# Fitting a helical minibinder to TsaE

A hydrophobic patch bordered by charges poses a double problem: a partner must cover the nonpolar side chains without depriving the polar ones of water or hydrogen bonds. The tRNA threonylcarbamoyladenosine biosynthesis protein TsaE, from a Gammaproteobacteria bacterium, presented such a site to an 81-residue minibinder. All structures and binding effects described here came from computational prediction, not from laboratory measurement.

Target sequence: MTVPYEKKRVLPLSNLEATEALGASLATQFRRGLVFLRGPLGAGKTTLVRGWLRALGFDGPVKSPTFTLVEPYEIDSVQILHFDLFRIANPSEIEYIGMLEHLETSQLQFVEWPERGENHLPKPDLDVQLEYDGPCRQAMISVENVKQKLV

Starting binder: QREEEILELRILIFFIIDVLIKLGGGKESVEKSHRKLKAFEEKHPQFKDLFEEAEGAKGKEEKLAALRRMLERVEERHKAL

Predicted starting complex, target first:
């Protein structure tokens, strides 16, 4: 039984395995929607996505889309897109390249570096900020769409 | 010029993904997405080499595989810029 969510939660992450486990845990609570992943380079954004996708049943490689912009996945007929906006220079590109249409036609979307397009992106359902905390990391998790039933 | 090519490649990436999603999901409305991809190819002859592998595909699974290979080629070119 999951407890009722808090609007914001801060969770310590002692290592990469904890970051993957957080992703796996979120996968049991959020099967669809728009997920923003914030944090500096190396904070664990792609590691969290890997744990999430593994929990959904994806066994293949999960690499950062920093240089490819987007990586598509399909798991049991569910369309998943993993974006990285690090190389977006002008936020208006979000509309010109057609990203918004794909947010509507896929079921689960991860967006790394969402601040590169934030005035042109819809509000997320889940906002995860990863930070360094001394030798470890921590995650601040904000749930923005509390009324939707999560599977 | 380089910035224009980067934007064009990003548009192409999303056109390919649109076809992948609709074709893989069995959507009967995939024809509009195919026409967008074809129109892009005709308007941008400088990218013709990226499309050549996809032209031989016959069945749904072969078309999906060809589209994924094309996406990889486009992404590699985008990454290099």
């Amino acid at each position: 039984m999951t407890v009722p969510y808090e609007k914001k939660r801060v969770l310590p992450l002692s290592n990469l395995e904890a970051t993957e486990a957080l992703g796996a845990s979120l996968a049991t609570q959020f099967r669809r929607g728009l997920v923003f992943l914030r944090g500096p380079l190396g904070a664990g954004k792609t590691t969290l996505v890997r744990g999430w996708l593994r929990a959904l049943g994806f066994d293949g490689p999960v690499k950062s889309p920093t240089f490819t912009l987007v990586e598509p996945y399909e798991i049991d007929s569910v369309q998943i897109l993993h974006f990285d906006l690090f190389r977006i220079a002008n936020p208006s590109e979000i509309e010109y390249i057609g990203m918004l249409e794909h947010l509507e036609t896929s079921q689960l979307q991860f967006v790394e570096w969402p601040e590169r397009g934030e005035n042109h992106l819809p509000k997320p359902d889940l906002d995860v900020q990863l930070e360094y905390d001394g030798p470890c990391r921590q995650a601040m998790i904000s749930v923005e769409n509390v009324k939707q039933k999560l599977v | 010029q380089r910035e224009e090519e980067i934007l064009e490649l990003r548009i192409l990436i999303f056109f390919i993904i649109d076809v992948l999603i609709k074709l893989g999901g069995g959507k009967e409305s995939v024809e509009k997405s195919h026409r967008k991809l074809k129109a892009f190819e005709e308007k941008h002859p400088q990218f013709k080499d990226l499309f050549e592998e996809a032209e031989g595909a016959k069945g749904k699974e072969e078309k999906l595989a060809a589209l994924r290979r094309m996406l990889e080629r486009v992404e590699e070119r985008h990454k290099a810029l």

Binder helix 1 crossed the patch, while helix 4 met the adjoining strand and loops. Each mutant was made from, and compared with, the current lead, meaning the best design up to that point.

## 1. Ile17Arg/Glu75Gln

Following Ile17Arg/Glu75Gln, predicted binding was reduced, and no reliable complex emerged. Ile17 had rested on target Val70, and Glu75 on target Thr68, near the like-charged Glu71. Placing a charge against valine may have cost more than removing that repulsion saved.

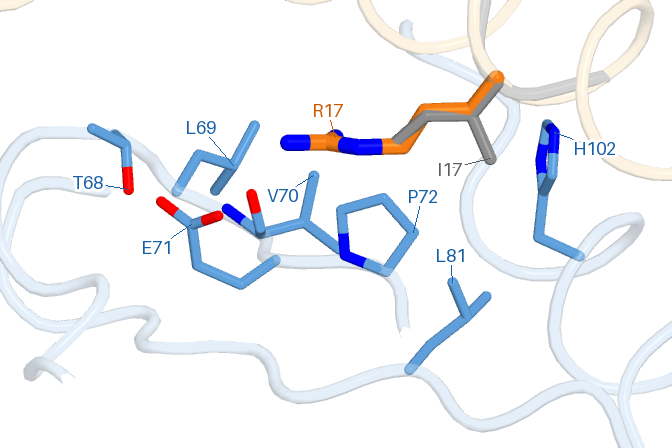
Ile17Arg overlaid on the earlier pose, with the old side chain gray, the new one orange, and target residues including Val70 and His102 blue. The close-ups each come from a single predicted structure, whose polar contacts are dashed; some don't hold up in repeat predictions, and the text doesn't count them.

## 2. Arg10Val/Ile21Ser

What Arg10Val/Ile21Ser did to predicted binding was weaken it, leaving the binder's placement uncertain. Arg10 had touched target Leu69, Ile88 and Ile97, paired with Glu93 and hydrogen-bonded to the Arg87 backbone. Valine could supply neither polar interaction, and serine offered target Gln79 less surface than Ile21 had.

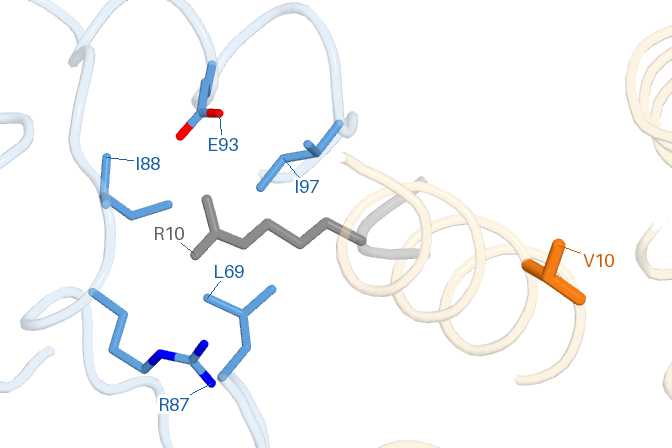
Arg10Val overlaid on the earlier pose, near target Leu69, Arg87 and Glu93.

## 3. Leu7Ala/Ile17Val/Ile21Tyr/Leu71Asp

For Leu7Ala/Ile17Val/Ile21Tyr/Leu71Asp, the computed verdict was a loss. The original residues had met target Glu93, Val70, Gln79 and Pro72, respectively. Aspartate against a nonpolar proline ring was a plausible liability, but no dependable structure was available to apportion blame.

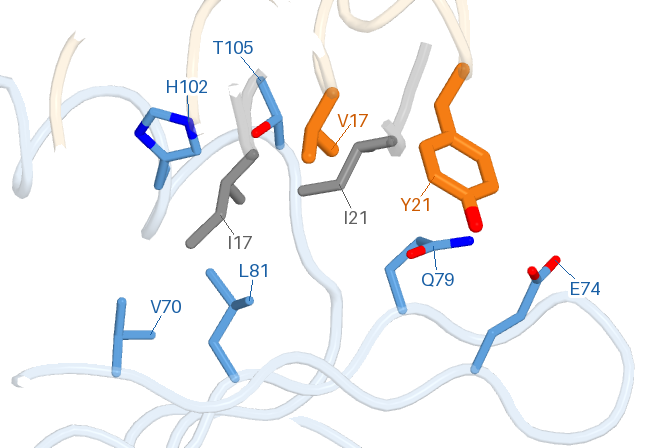
Ile17Val/Ile21Tyr superimposed on the earlier pose, near target Val70 and Gln79.

## 4. Phe14Tyr/Lys79Met

The net result of Phe14Tyr/Lys79Met was poorer predicted binding, with no settled geometry. Phe14 had nestled among target Leu69, Val70, Phe83, Ile97, Met99 and His102, a largely nonpolar pocket where an added hydroxyl might lack a partner. Replacing Lys79, which had leaned on target Phe67, may also have mattered.

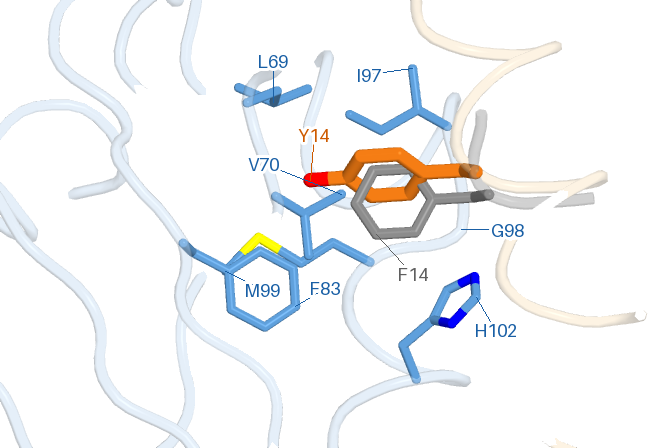
Phe14Tyr among target Leu69, Phe83, Ile97 and Met99.

## 5. Phe14Ser/Asp18Val

Applied to the current lead, Phe14Ser/Asp18Val disfavored modelled binding and gave no trustworthy complex. Asp18 had only grazed target His102, so the likelier cause was serine's inability to fill the space that Phe14 had occupied.

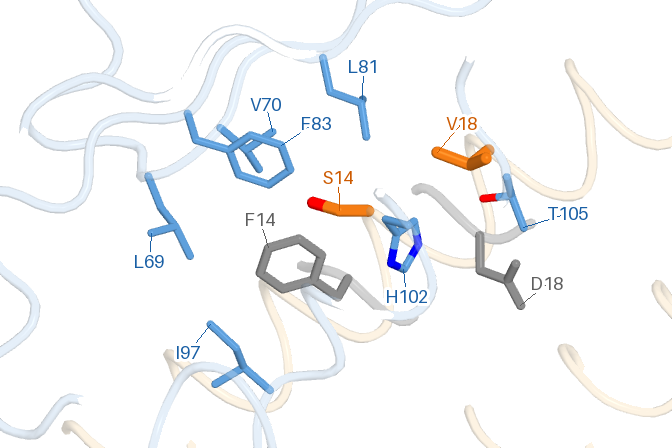
Phe14Ser/Asp18Val overlaid on the earlier pose, near target Phe83 and His102.

## 6. Phe14Leu/Ile17Gln/Arg68Met/Lys79Tyr

With Phe14Leu/Ile17Gln/Arg68Met/Lys79Tyr in place, the binder was predicted to underperform the current lead and could not be placed reliably. Leucine may have underfilled the pocket, while glutamine brought a polar amide toward target Val70. Any effects of binder positions 68 and 79, beside target Pro72 and Phe67, remained unresolved.

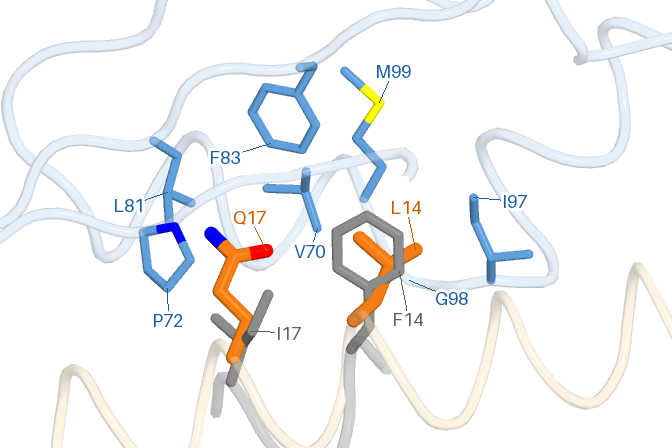
Phe14Leu/Ile17Gln laid onto the earlier pose, near target Val70 and Phe83.

## 7. Arg10Met/Phe14Pro/Ile21Leu/Leu71Tyr

Following Arg10Met/Phe14Pro/Ile21Leu/Leu71Tyr, computed binding was reduced, and the interface was ill-defined. Proline removed the pocket-filling ring and, lacking a backbone NH, probably strained helix 1. Methionine also could not reproduce the salt bridge from Arg10 to target Glu93.

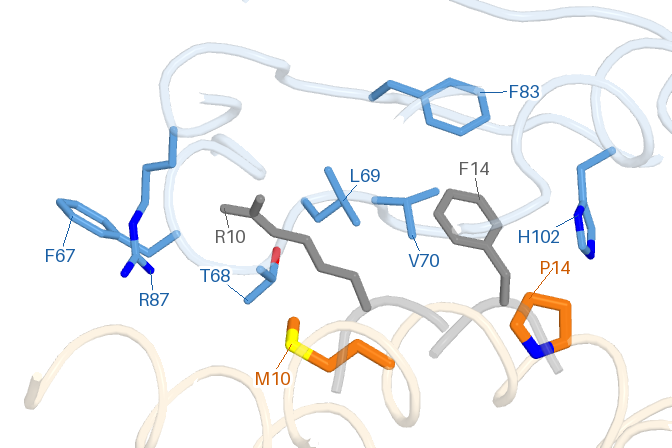
Arg10Met/Phe14Pro overlaid on the earlier pose, near target Leu69, Phe83 and Arg87.

## 8. Ile17Val/Asp18Ser

What Ile17Val/Asp18Ser did to predicted binding was strengthen it, and this mutant became the current lead. Val17 settled against target His102, whereas Ile17 had met Val70. Ser18, like the aspartate before it, merely brushed that histidine. Smaller side chains may have let the helix seat better, although neither change was tested alone.

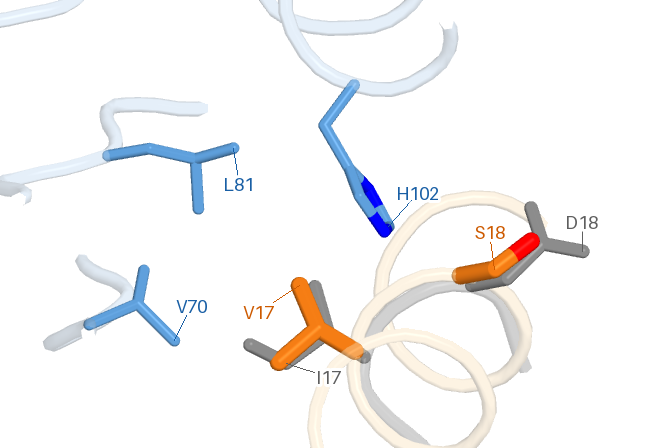
Ile17Val/Asp18Ser beside target Val70, Leu81 and His102.

## 9. Ile13Tyr/Val17Leu/Ile21Arg

For Ile13Tyr/Val17Leu/Ile21Arg, the computed verdict was a large loss, with no credible binding mode. Ile13 had skimmed target Thr68 and Val70, Val17 had met target His102, and Ile21 had covered target Gln79 and Leu81. Every replacement was larger, suggesting that this helix face became crowded.

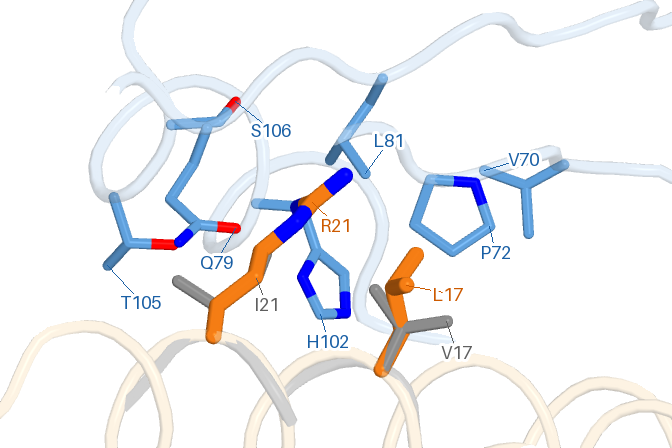
Val17Leu/Ile21Arg superimposed on the earlier pose, near target Gln79, Leu81 and His102.

## 10. Leu7Tyr/Arg10Ala/Ile11Val/Lys22Tyr

The net result of Leu7Tyr/Arg10Ala/Ile11Val/Lys22Tyr was far poorer predicted binding and an unresolved complex. Arg10 and Ile11 had both covered target Ile97, so shortening them probably exposed it while sacrificing the arginine's polar bonds. Leu7 had adjoined target Glu93, and Lys22 had lacked a steady partner.

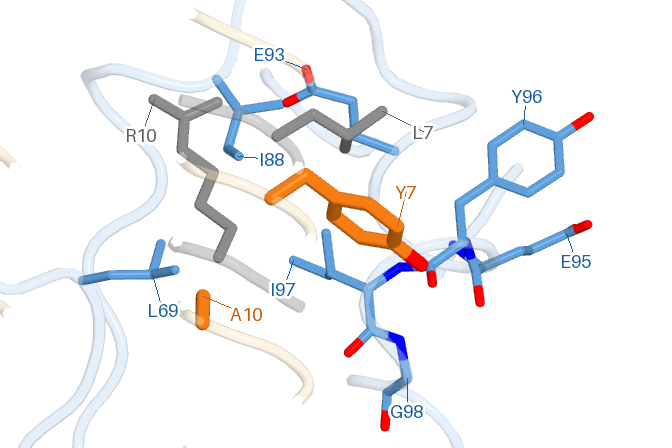
Leu7Tyr/Arg10Ala overlaid on the earlier pose, near target Glu93 and Ile97.

## 11. Arg10Phe/Lys79Glu

Applied to the current lead, Arg10Phe/Lys79Glu strongly disfavored modelled binding. Phenylalanine could not retain the salt bridge to target Glu93, and glutamate reversed the charge beside target Phe67. Without a reliable structure, neither change could be singled out.

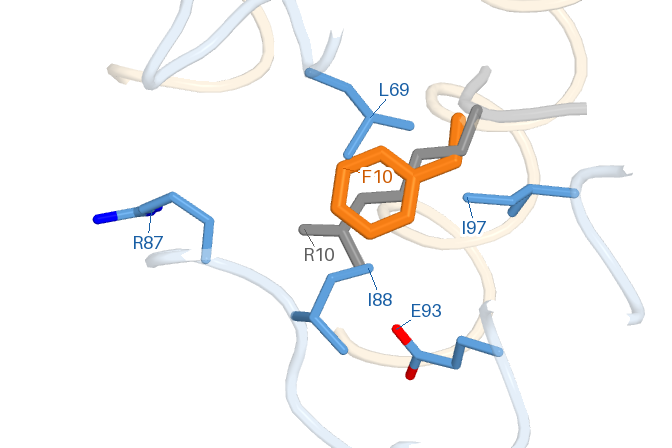
Arg10Phe beside target Leu69, Arg87 and Glu93.

## 12. Ile21Val/Ala54Val/His78Ala/Lys79Glu

With Ile21Val/Ala54Val/His78Ala/Lys79Glu in place, the binder was predicted to outperform the current lead, which it replaced. Val21 kept target Gln79 and exchanged Leu81 for Thr105 and Ser106, while Val54 made no steady contact. Ala78 gave up the histidine's hydrogen bonds with target Phe67 and Arg87, but Glu79 formed a salt bridge with target Lys63.

Elsewhere, binder Arg10 gained a hydrogen bond to the target Phe67 backbone, leaving Ile88 and the repulsion of Arg87 behind, and binder Ile13 closed onto target Thr68. These shifts suggested a reseating of the interface that no single change could be credited with.

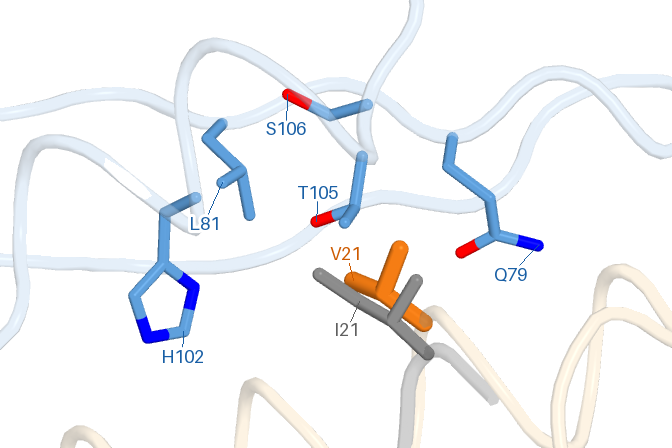
Ile21Val beside target Gln79, Leu81, Thr105 and Ser106.

## 13. Arg68Lys/Glu75Ser

Following Arg68Lys/Glu75Ser, predicted binding was essentially unaltered, and the current lead stood. Lys68 lost a glancing contact with target Glu74. Ser75 escaped the repulsion of target Glu71 but loosened the contact with Thr68, while binder Glu79 reached target Phe67. Small gains and losses may have cancelled.

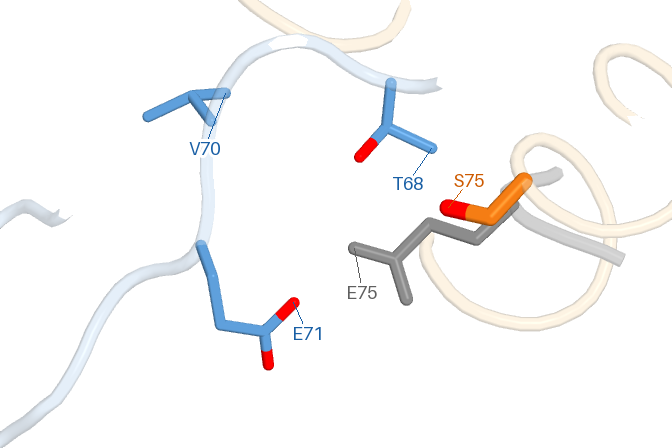
Glu75Ser beside target Thr68, Val70 and Glu71.

## 14. Arg10Lys/Phe14Arg/Val17Leu/Val21Lys

What Arg10Lys/Phe14Arg/Val17Leu/Val21Lys did to predicted binding was weaken it greatly, leaving no convincing complex. Burying arginine in the nonpolar pocket was the most obvious suspect. Leucine may also have crowded the space where Val17 now met target Val70, Pro72 and His102.

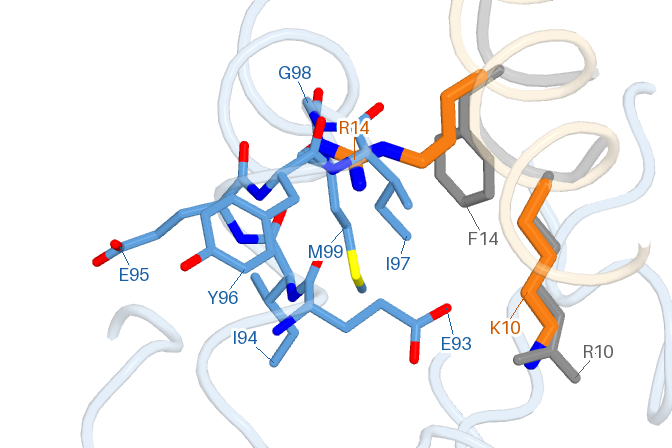
Arg10Lys/Phe14Arg laid onto the earlier pose, near target Glu93, Ile97 and Met99.

## 15. Lys27Tyr/Ala78Gly

For Lys27Tyr/Ala78Gly, the computed verdict was a large loss, with the binder's position in doubt. The former contacts did not explain this: loop residue Lys27 had no steady partner, and Ala78 had only grazed target Thr68. Glycine might have frayed the end of helix 4.

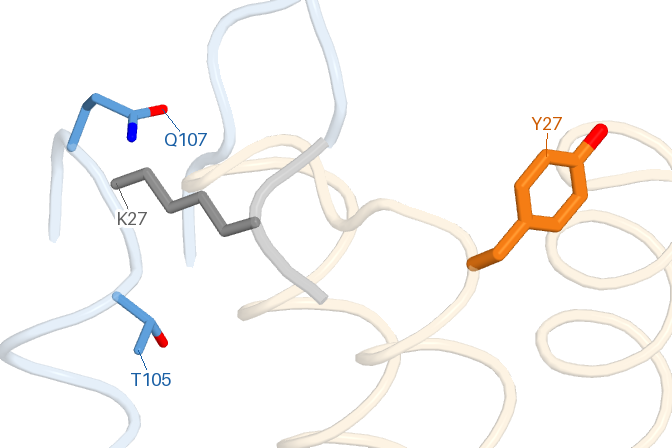
Lys27Tyr overlaid on the earlier pose, with target Thr105 and Gln107.

## 16. Leu7Ala/Phe15Tyr/Glu61Lys/Glu75Lys

The net result of Leu7Ala/Phe15Tyr/Glu61Lys/Glu75Lys was about the same predicted binding, and the changes were not kept. Lys75 turned repulsion from target Glu71 into a salt bridge, but binder Glu72 now approached that same carboxylate. Ala7 lost touch with target Glu93, and binder Arg10 lost its hydrogen bond to target Arg87, perhaps offsetting the new pairing. Tyr15 and Lys61 made no steady contact.

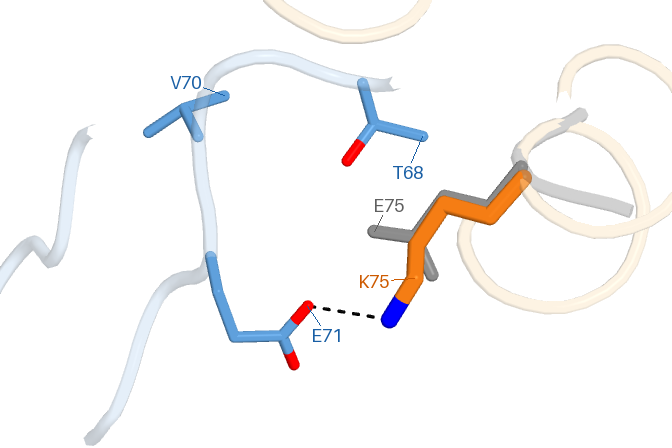
Glu75Lys beside target Thr68, Val70 and Glu71.

## 17. Arg10Glu/Val17Lys/Leu20Gln

Applied to the current lead, Arg10Glu/Val17Lys/Leu20Gln strongly disfavored modelled binding, and no dependable arrangement appeared. Glutamate probably repelled target Glu93, the arginine's former partner, while lysine brought charge toward target Val70 and Pro72. Leu20 had made only marginal contact.

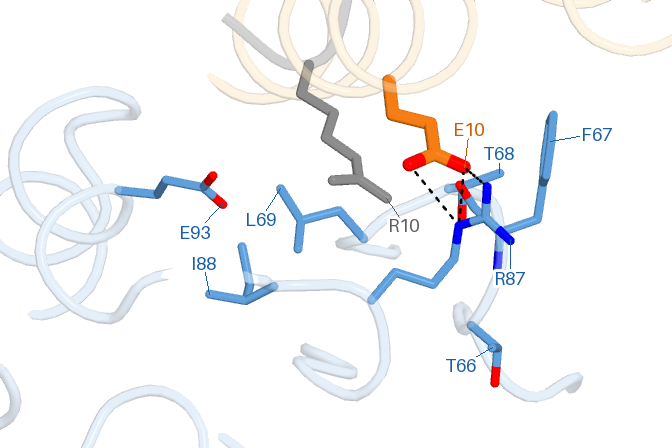
Arg10Glu beside target Phe67, Arg87 and Glu93.

## 18. Arg10Phe/Ile13Met/Leu71Met

With Arg10Phe/Ile13Met/Leu71Met in place, the binder was predicted to outperform the current lead, and it took over that role. Phe10 surrendered the arginine's polar bonds and lay against target Leu69 and Arg87, whose cationic side chain could suit an aromatic neighbor. Met13 and Met71 preserved contacts with target Thr68 and Pro72.

Binder Arg68 gained a salt bridge to target Glu71, from which binder Glu75 withdrew. The binder's Ala78 backbone bonded to target Arg87, and its Glu79 reached target Phe67, though its Val21 left target Thr105. Since Arg10Phe had also appeared in the much poorer mutant 11, its effect apparently depended on its surroundings.

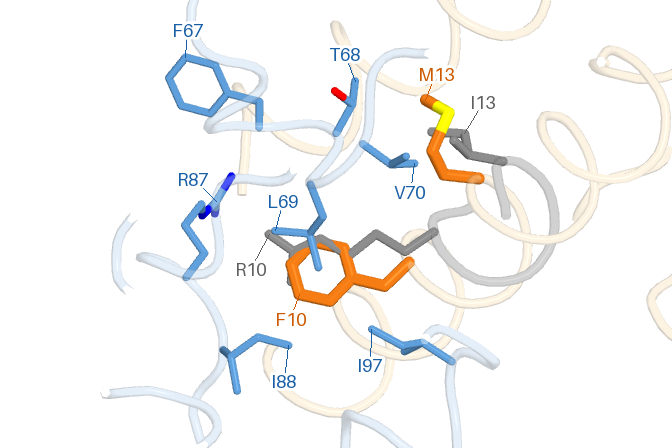
Arg10Phe/Ile13Met beside target Thr68, Leu69 and Arg87.

## 19. Leu20Ile/Gly59Thr

Following Leu20Ile/Gly59Thr, predicted binding was greatly reduced, and the mutant was set aside. Only a faint contact between Leu20 and target Pro72 disappeared, too little to explain the result. Replacing the binder's loop glycine may have strained its fold.

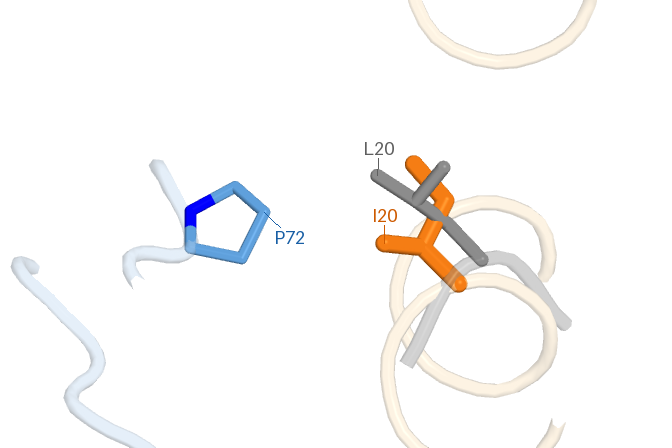
Leu20Ile with target Pro72.

## What TsaE asked of a binder

Mutant 18 was the best design, predicted to bind far better than the starting binder. It carried Arg10Phe/Ile13Met/Ile17Val/Asp18Ser/Ile21Val/Ala54Val/Leu71Met/His78Ala/Lys79Glu.

Final binder: QREEEILELFILMFFIVSVLVKLGGGKESVEKSHRKLKAFEEKHPQFKDLFEEVEGAKGKEEKLAALRRMMERVEERAEAL

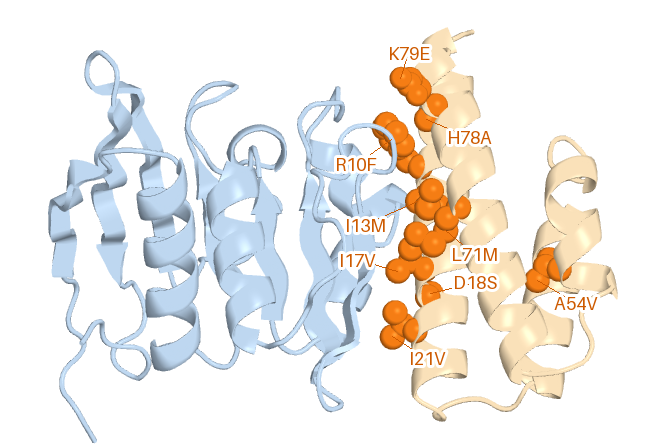
The final complex, with the target pale blue, the binder pale orange and side chains differing from the start as orange spheres.

The predictions favored a nonpolar face on binder helix 1, with Phe14 in the pocket around target Phe83, Ile11 on target Ile97, and compact valines at positions 17 and 21. Position 10 accepted arginine paired with target Glu93 or, in the design carrying Met13 and Met71, phenylalanine against target Leu69 and Arg87. On helix 4, they favored a nonpolar residue 71 against target Pro72 and complementary charges nearby: Arg68 with target Glu71, and Glu79 near target Lys63 and Phe67.

They disfavored mutants that replaced Phe14, put larger or polar residues at 17 or 21, made position 10 small or acidic, or introduced proline or glycine into the contacting helices. Because changes always came in groups, each of these preferences remained an inference from combinations.